The target is methylglyoxal synthase, and the binder is a nanobody.

Target sequence: MKKHTLIAIIAHDNKKADMIQFLIKNGIVLQHDKIKLIATGILGRNAEKSGFKVKKMLPCLMGGDAQIASKVAQGKINVVFMFTDPLVTNAHEVDIKMLVRICDVHNVPLATNEATAQLFLNAIVQRL

Starting nanobody, numbered sequentially along the chain: EVQLVESGGGLVQAGGSLRLSCVASGITFDKYIMAWYRQPPGNERDWVATIADEDTNYADSVKGRFTVSRDNAKNTLYLQMNSLEPEDTATYYCWDLDYDIWGQGTLVTVSS

A model of the two together, with the target as the first chain:
């Protein structure tokens, strides 16, 4: 059976467009048959409307970040891209501390900015 | 009152070309992500192309034949469609990410 790479994408509201632009920039890789995307609901809808196949969770406000954290804990997610705005103090948008902790506990790579996500994606490409 | 209005559709013979326009009104472009979709008769709406600033992405079925572009000074998104085939027959819609809105569509009919 062929193995796939499941990538979770999450973003603060003002970073959702940056995440979508990152996806489009890397569209050849991210639309590969072995790559699967999972996202919080609003980001996922935007990614779908931009041409990506995405499994959508709830919006972050409704617990979509917790759904992703649960899948990390279950060993289902290979890497998390979580684009955050360091100037935002609204803790209810994305629970950053929870996601960092659960990724560390389960040894799942976590990228909190585009440069780190790009490095991770380049490494994933070499395994395809 | 934000609106997207598509135009430029019509009847064209196979092998021909059309240029579609989508004019945005009532908005200030703060973000650069827009897309084209199409809905063939009796079918679901299918993604065609996305533009994000200068980066573009295309459905496999239109790569090499269609080009998405935009003129921010005119608040206008374009779709240049070349080498049209009968399966390109559809109502074409534009979509704007920031406002999450669709236009009303413009019909393209490609005859044999």
């Amino acid at each position: 059976m062929k193995k796939h790479t499941l990538i979770a994408i999450i973003a603060h509201d003002n970073k959702k467009a940056d995440m979508i632009q990152f996806l489009i920039k890397n569209g050849i890789v991210l639309q590969h048959d072995k790559i699967k995307l999972i996202a919080t609901g609003i980001l996922g809808r935007n990614a779908e409307k931009s041409g990506f196949k995405v499994k959508k969770m709830l919006p972050c406000l409704m617990g979509g970040d917790a759904q992703i954290a649960s899948k990390v804990a279950q060993g289902k997610i290979n890497v998390v891209f979580m684009f955050t705005d360091p100037l935002v103090t609204n803790a209810h948008e994305v629970d950053i501390k929870m996601l960092v902790r659960i990724c560390d506990v389960h040894n799942v790579p976590l990228a909190t900015n585009e440069a780190t996500a790009q490095l991770f994606l380049n490494a994933i490409v070499q395994r395809l | 009152e934000v609106q997207l209005v598509e135009s430029g559709g019509g009847l064209v013979q196979a092998g021909g070309s059309l240029r579609l326009s989508c004019v945005a009104s009532g908005i200030t472009f703060d973000k650069y992500i827009m897309a084209w979709y199409r809905q063939p008769p009796g079918n679901e709406r299918d993604w065609v192309a996305t533009i994000a600033d200068e980066d573009t992405n295309y459905a496999d079925s239109v790569k090499g034949r269609f080009t998405v572009s935009r003129d921010n000074a005119k608040n206008t998104l374009y779709l240049q469609m070349n080498s049209l085939e009968p399966e390109d027959t559809a109502t074409y819609y534009c979509w704007d990410l920031d406002y999450d809105i669709w236009g009303q569509g413009t019909l393209v009919t490609v005859s044999s």

Every structure and every effect on binding described here was computed, read from how a structure prediction model scores the interface, and none of it was measured.

The first mutant is K31I/T50M/D53Y. Lys31, in the binder's CDR1, has no steady contact with the target. Thr50, in CDR2, packs against target residues Ile24 and Ser50, and its side chain hydrogen-bonds to the backbone of that Ser50. Asp53, also in CDR2, grazes target Gln21. Against the target, the K31I/T50M/D53Y variant is predicted to perform worse than the starting design, which stays the best design so far. The model settles on no reliable placement for the new side chains, so there are no new contacts to read. One likely factor is that methionine cannot replace threonine's hydrogen bond, though the three changes are not separated.

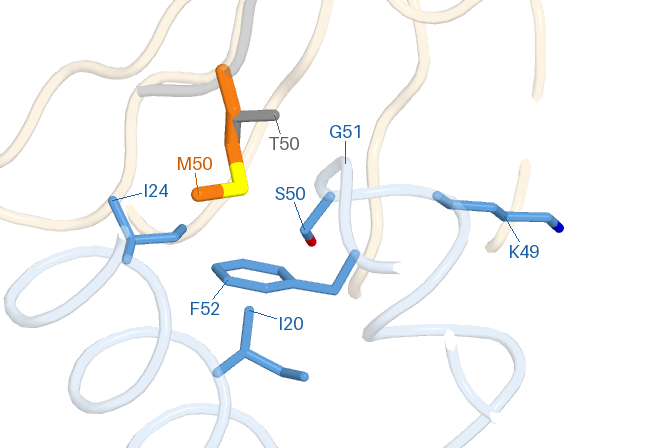
Close-up of T50M laid onto the earlier design's pose, with the old side chain gray, the new one orange and target residues Ile20, Ile24, Lys49, Ser50, Gly51 and Phe52 blue. The close-ups each come from a single predicted structure, whose polar contacts are dashed; a bond that most other predictions lack is treated as absent in the text.

Here I33E is examined. Ile33 sits in the binder's CDR1 and packs against Ala17 and Ile20 on a target helix. Predicted binding to the target is diminished by the change, and the starting design remains the best so far. Glu33 gets no dependable position in the model. The likely reason is polarity: Ile33 faces two greasy target residues, and a charged side chain gains little there while paying to shed its water.

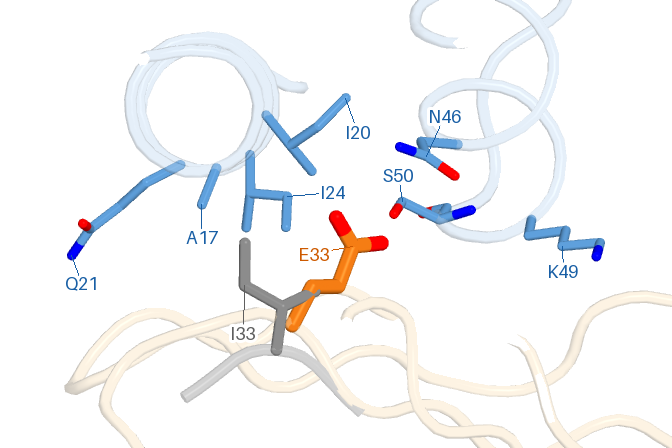
Close-up of I33E laid onto the earlier design's pose, with target residues Ala17, Ile20, Gln21, Ile24, Asn46, Lys49 and Ser50.

Let's talk about T50S/D53W/L97E. In the binder's CDR2, Thr50 packs on target Ile24 and Ser50 and bonds to the Ser50 backbone, while Asp53 only grazes target Gln21. Leu97, in CDR3, packs against target Ile20 and Asn46. Together, the changes are predicted to hurt binding to the target, and the best design so far is unchanged. None of the three new residues is placed with confidence. Glu97 puts a charge where a greasy side chain met Ile20, which probably contributes, but the mutant cannot show how the loss divides among the changes.

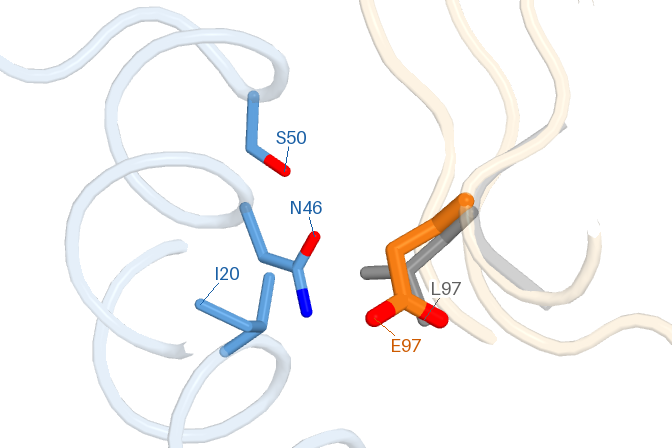
Close-up of L97E laid onto the earlier design's pose, with target residues Ile20, Asn46 and Ser50.

The next mutant is A52H, a single change in the binder's CDR2. Ala52 is small and packs against target Gln21. Entry note: the A52H variant of this binder is predicted to bind the target less tightly than the best design so far, so Ala52 stays. The model offers no trustworthy contacts for His52. Size is the plausible problem, since histidine is much bulkier than the alanine that fits here.

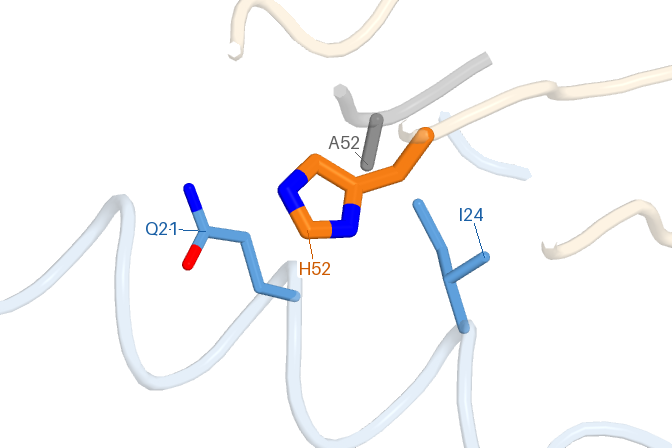
Close-up of A52H, with target residues Gln21 and Ile24.

K31S/W95Y/L97S touches two of the binder's loops. Lys31 in CDR1 has no steady partner on the target. In CDR3, Trp95 packs against target Lys49, and Leu97 against target Ile20 and Asn46. Checked K31S/W95Y/L97S in silico; it looks like a binder downgrade, and the starting design is kept. Again the new side chains have no pose worth interpreting. Serine is smaller and more polar than leucine, so lost greasy contact at position 97 may be part of the cause; the separate effects of Ser31 and Tyr95 are unknown.

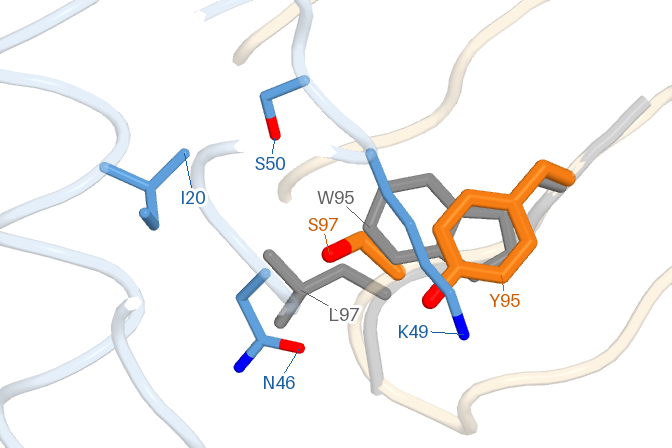
Close-up of L97S and W95Y laid onto the earlier design's pose, with target residues Ile20, Asn46, Lys49 and Ser50.

The T50M/N57H/W95D mutant alters two CDR2 positions and one in CDR3. The binder's Thr50 holds target Ile24 and Ser50, including the bond to the Ser50 backbone. Asn57 lightly touches target Ile24, Gln31, Ser50 and Phe52, and Trp95 packs on target Lys49. Against the target, the T50M/N57H/W95D variant is predicted to perform worse than the best design so far, which is retained. No replacement contacts can be read with confidence. Asp95 could in principle attract Lys49, but it gives up tryptophan's broad aromatic surface, which may matter more. The mutant does not isolate that effect.

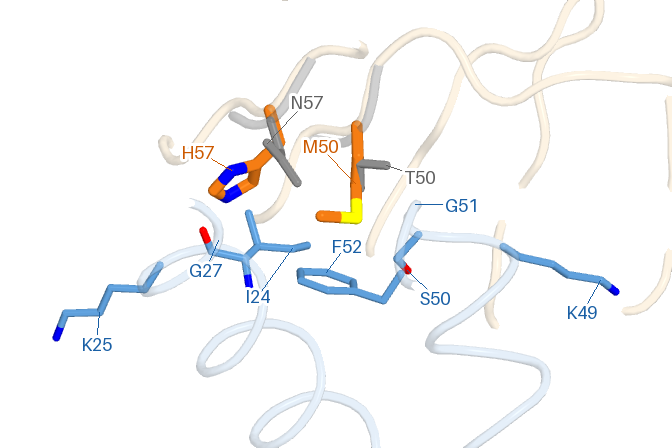
Close-up of T50M and N57H laid onto the earlier design's pose, with target residues Ile24, Lys25, Gly27, Lys49, Ser50, Gly51 and Phe52.

Here I33Q is examined. It returns to the CDR1 isoleucine that packs on target Ala17 and Ile20, this time with a polar replacement that carries no charge. Predicted binding to the target is diminished by it, and Ile33 stays in the best design so far. Gln33 has no settled place in the model. Together with I33E, this suggests that polarity alone is enough to spoil the fit against these greasy target residues, with or without a charge.

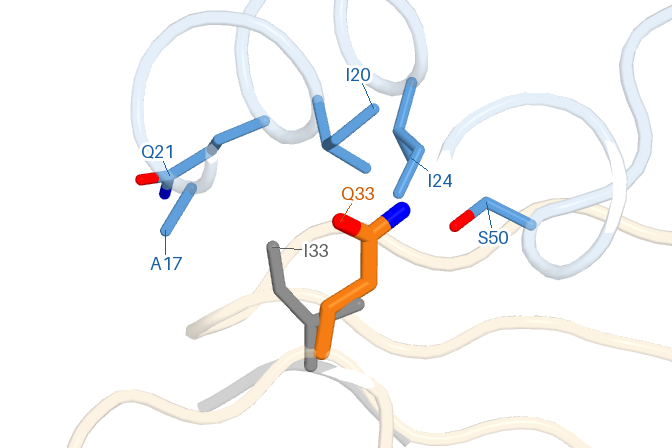
Close-up of I33Q laid onto the earlier design's pose, with target residues Ala17, Ile20, Gln21, Ile24 and Ser50.

Let's talk about A35L/A52Q/D53L. The binder's Ala35, in CDR1, makes slight contact with target Lys49. Ala52 packs on target Gln21, and its CDR2 neighbor Asp53 grazes the same glutamine. The combination is predicted to hurt binding to the target, so none of it is carried forward. The new side chains lack a confident placement. Both alanines become much larger residues, and crowding is a reasonable suspicion, but D53L could also contribute.

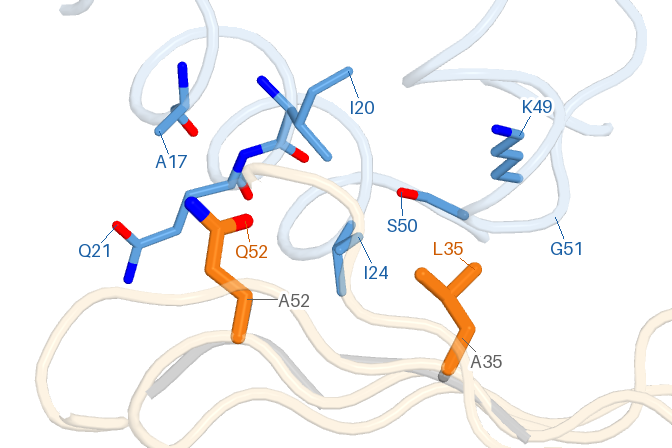
Close-up of A52Q and A35L laid onto the earlier design's pose, with target residues Ala17, Ile20, Gln21, Ile24, Lys49, Ser50 and Gly51.

T56Y enlarges a CDR2 residue at the edge of the contact. The binder's Thr56 only brushes target Ile24. Entry note: the T56Y variant of this binder is predicted to bind the target about as tightly as the best design so far, and the change is not kept. Tyr56 still only brushes Ile24. Elsewhere, the binder's Ala52 now packs on target Ile24 and its Asn57 hydrogen-bonds to target Gln31, yet the overall prediction hardly moves. The added ring probably finds little target surface to use.

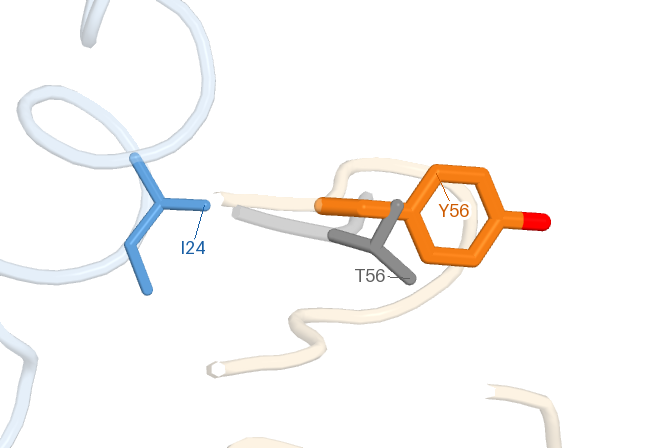
Close-up of T56Y, with target residue Ile24.

L97M swaps one greasy CDR3 side chain for another. The binder's Leu97 packs on target Ile20 and Asn46. Checked L97M in silico; it looks like a binder upgrade, and this mutant becomes the best design so far. Met97 keeps both contacts and adds target Ala17, while the binder's Asn57 now hydrogen-bonds to target Gln31. Methionine is longer and more flexible than leucine, which likely helps it cover more of this greasy patch without adding charge.

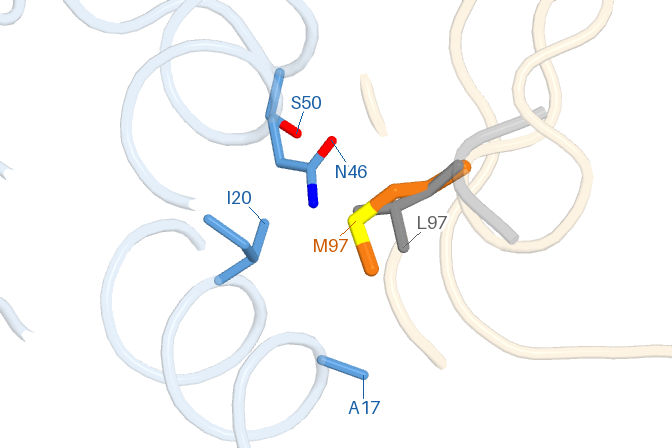
Close-up of L97M, with target residues Ala17, Ile20, Asn46 and Ser50.

A35Y/T56W/W95S is built on the Met97 design. The binder's Ala35 lightly touches target Lys49, Thr56 brushes target Ile24, and Trp95 packs on target Lys49. Against the target, the A35Y/T56W/W95S variant is predicted to perform worse than the best design so far, so the Met97 design stands. Tyr35 does gain packing on target Lys49 and Ser50 and hydrogen bonds to Asn46, both side chain and backbone. Ser95 hydrogen-bonds to Lys49, as does the backbone of the binder's Asp96, while Trp56 still only brushes Ile24. In exchange, the binder's Trp47 and Thr50 lose their bonds to the target's Ser50 backbone, and Asn57 loses Gln31. The new polar contacts probably do not repay those losses and the missing Trp95 surface.

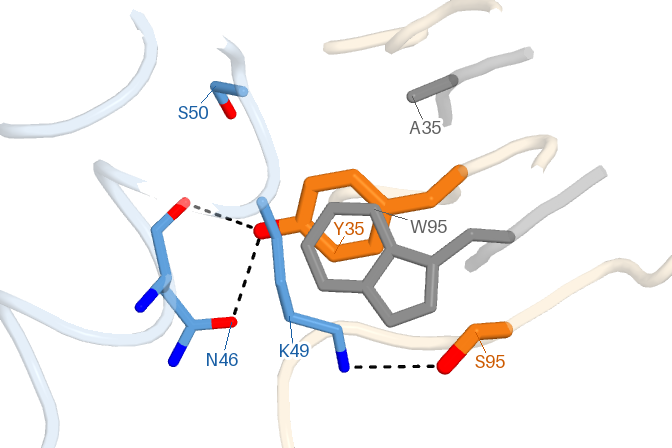
Close-up of A35Y and W95S, with target residues Asn46, Lys49 and Ser50.

Here D55W is examined. Asp55 lies in the binder's CDR2 and packs on target Lys25. Predicted binding to the target is diminished by the change, and Asp55 stays for now. Trp55 actually reaches more of the target, packing on Gln21 and Ile24 as well as Lys25. The contacts therefore do not explain the result.

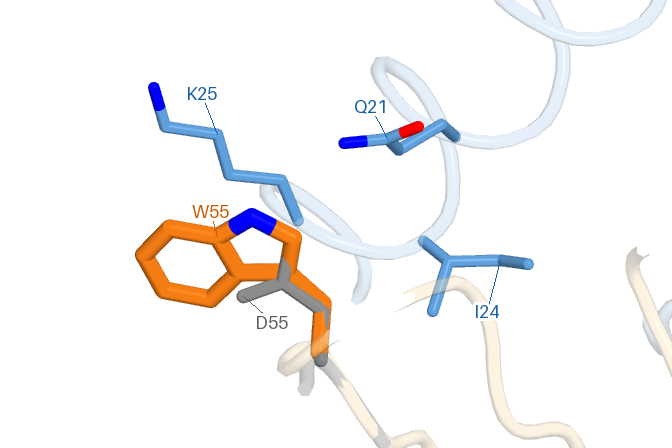
Close-up of D55W, with target residues Gln21, Ile24 and Lys25.

Let's talk about N57L. In the best design so far, the binder's Asn57, in CDR2, hydrogen-bonds to target Gln31. The change is predicted to help binding to the target by a large margin, and N57L is carried forward alongside Met97. Leu57 gives up the hydrogen bond and packs on target Gly27, Gln31 and Phe52 instead. The binder's Trp102 also loses its packing on Lys49, without spoiling the prediction. Leucine's greasy side chain likely suits Phe52 better than polar asparagine does, and burying it costs less.

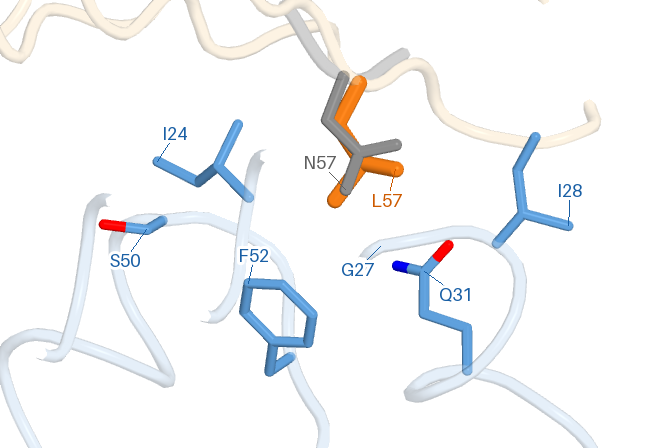
Close-up of N57L, with target residues Ile24, Gly27, Ile28, Gln31, Ser50 and Phe52.

Y32A/D55F/D98K starts from the design with Met97 and Leu57. The binder's Tyr32 in CDR1 and Asp98 in CDR3 have no steady target contact, while Asp55 in CDR2 packs on target Lys25. Entry note: the Y32A/D55F/D98K variant of this binder is predicted to bind the target more tightly than the best design so far, and it takes that place with all three changes. Phe55 keeps Lys25 and adds Gln21 and Ile24; Ala32 and Lys98 still have no steady partner. The aromatic ring's added contact may help, but Trp55 reached the same three residues in an earlier background and lost, so the gain cannot be credited to Phe55 alone.

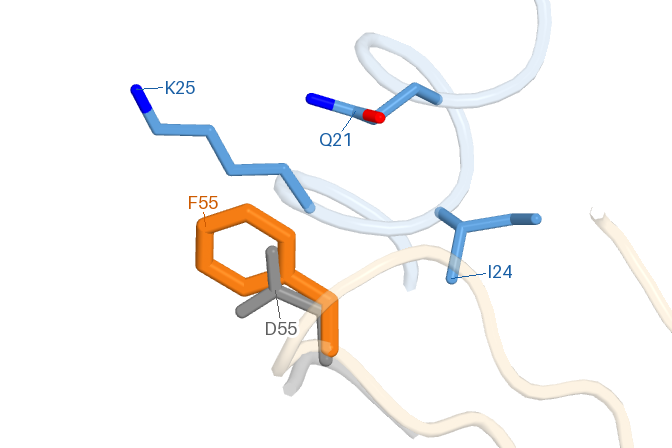
Close-up of D55F, with target residues Gln21, Ile24 and Lys25.

D100Q tests a charged position in the binder's CDR3, where Asp100 forms a salt bridge with target Lys49. Checked D100Q in silico; it looks like a binder downgrade, and Asp100 is kept. Gln100 hydrogen-bonds to target Asn46 instead. Glutamine is neutral, so it cannot pair with the lysine's positive charge, and the new hydrogen bond is apparently a poor substitute.

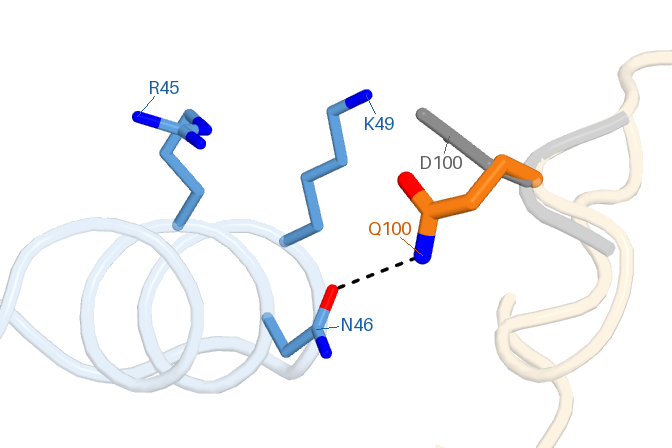
Close-up of D100Q, with target residues Arg45, Asn46 and Lys49.

T50G/A52F/T56P reworks the binder's CDR2. Thr50 packs on target Ile24 and Ser50 and bonds to the Ser50 backbone, Ala52 packs on target Gln21 and Ile24, and Thr56 brushes Ile24. Against the target, the T50G/A52F/T56P variant is predicted to perform far worse than the best design so far, which is left as it was. The model gives no believable placement for the new residues. Glycine has no side chain to supply Thr50's contacts, and phenylalanine is far larger than alanine. Either could do harm, as could the proline, and the mutant does not separate them.

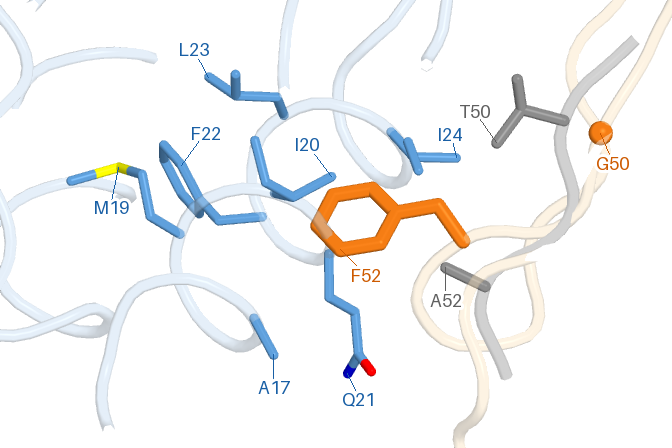
Close-up of A52F and T50G laid onto the earlier design's pose, with target residues Ala17, Met19, Ile20, Gln21, Phe22, Leu23 and Ile24.

Here F55Y is examined. The binder's Phe55, in CDR2, packs on target Gln21, Ile24 and Lys25. Predicted binding to the target is essentially unaffected by the change, and Phe55 is kept. Tyr55 packs on the same three residues. The two side chains differ by one hydroxyl, which seems to find no new partner and to cost little.

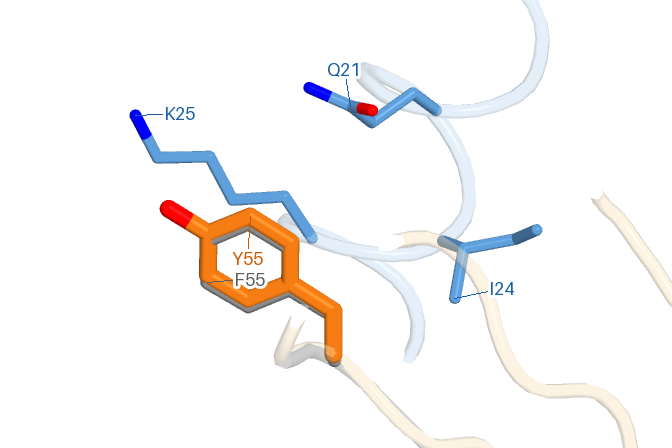
Close-up of F55Y, with target residues Gln21, Ile24 and Lys25.

Let's talk about M97R. The binder's Met97, in CDR3, packs on target Ala17, Ile20 and Asn46. The change is predicted to hurt binding to the target badly, and Met97 stays. Arg97 still packs on Ala17 and Asn46 but loses Ile20, and the binder's Phe55 loses its packing on Ile24. Arginine is long enough to reach, so its charge is the likelier fault on this greasy patch.

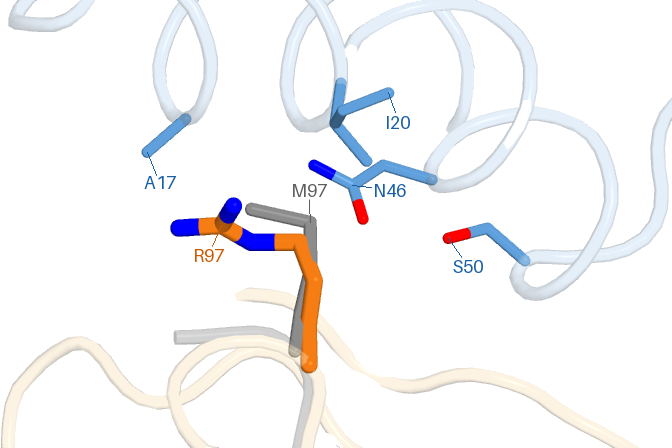
Close-up of M97R, with target residues Ala17, Ile20, Asn46 and Ser50.

The overall best design is therefore the one carrying Y32A, D55F, N57L, L97M and D98K, predicted to bind far better than the starting nanobody.

Final design: EVQLVESGGGLVQAGGSLRLSCVASGITFDKAIMAWYRQPPGNERDWVATIADEFTLYADSVKGRFTVSRDNAKNTLYLQMNSLEPEDTATYYCWDMKYDIWGQGTLVTVSS

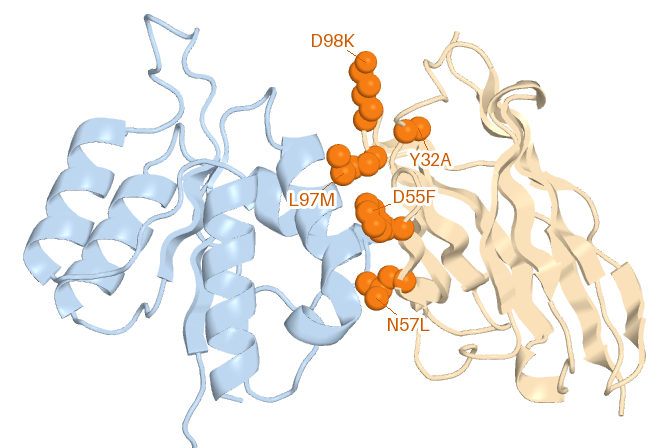
The whole final complex, with the target pale blue, the binder pale orange and the side chains that differ from the start shown as orange spheres.

What this target wants from a binder, as far as the predictions go, is a greasy center with a few well-placed polar contacts around it. Binder positions 33 and 97 cover target Ala17 and Ile20. The predictions favor isoleucine at 33, where glutamate and glutamine each lose alone, and methionine at 97, which beats leucine and far outdoes arginine. Glutamate and serine at 97 appear only in losing combinations. Position 57 favors leucine against target Gly27, Gln31 and Phe52, the clearest large gain from a single change. At 55, phenylalanine and tyrosine are about equal over Gln21, Ile24 and Lys25, but tryptophan loses in an earlier background, so more contact there is no guarantee.

The polar contacts need a specific match. Asp100 pairs with target Lys49, and neutral glutamine is a poorer choice. Thr50 packs on Ile24 and Ser50 and bonds to the Ser50 backbone; methionine, serine and glycine all lose there, though always with other changes. Trp95 offers Lys49 a broad aromatic surface, and its replacements also lose only in company. The framework residues Tyr37 and Trp47 hydrogen-bond to the target backbone at Lys49 and Ser50 respectively; neither was varied, so keeping them is the cautious choice.

Ala52 is best left small: histidine loses alone, and glutamine and phenylalanine lose in combinations. Position 56 tolerates tyrosine but gains nothing from it. Above all, the predictions advise against putting charge or polarity opposite Ala17 and Ile20, adding bulk at 52, or trading Asp100's charge for a neutral side chain.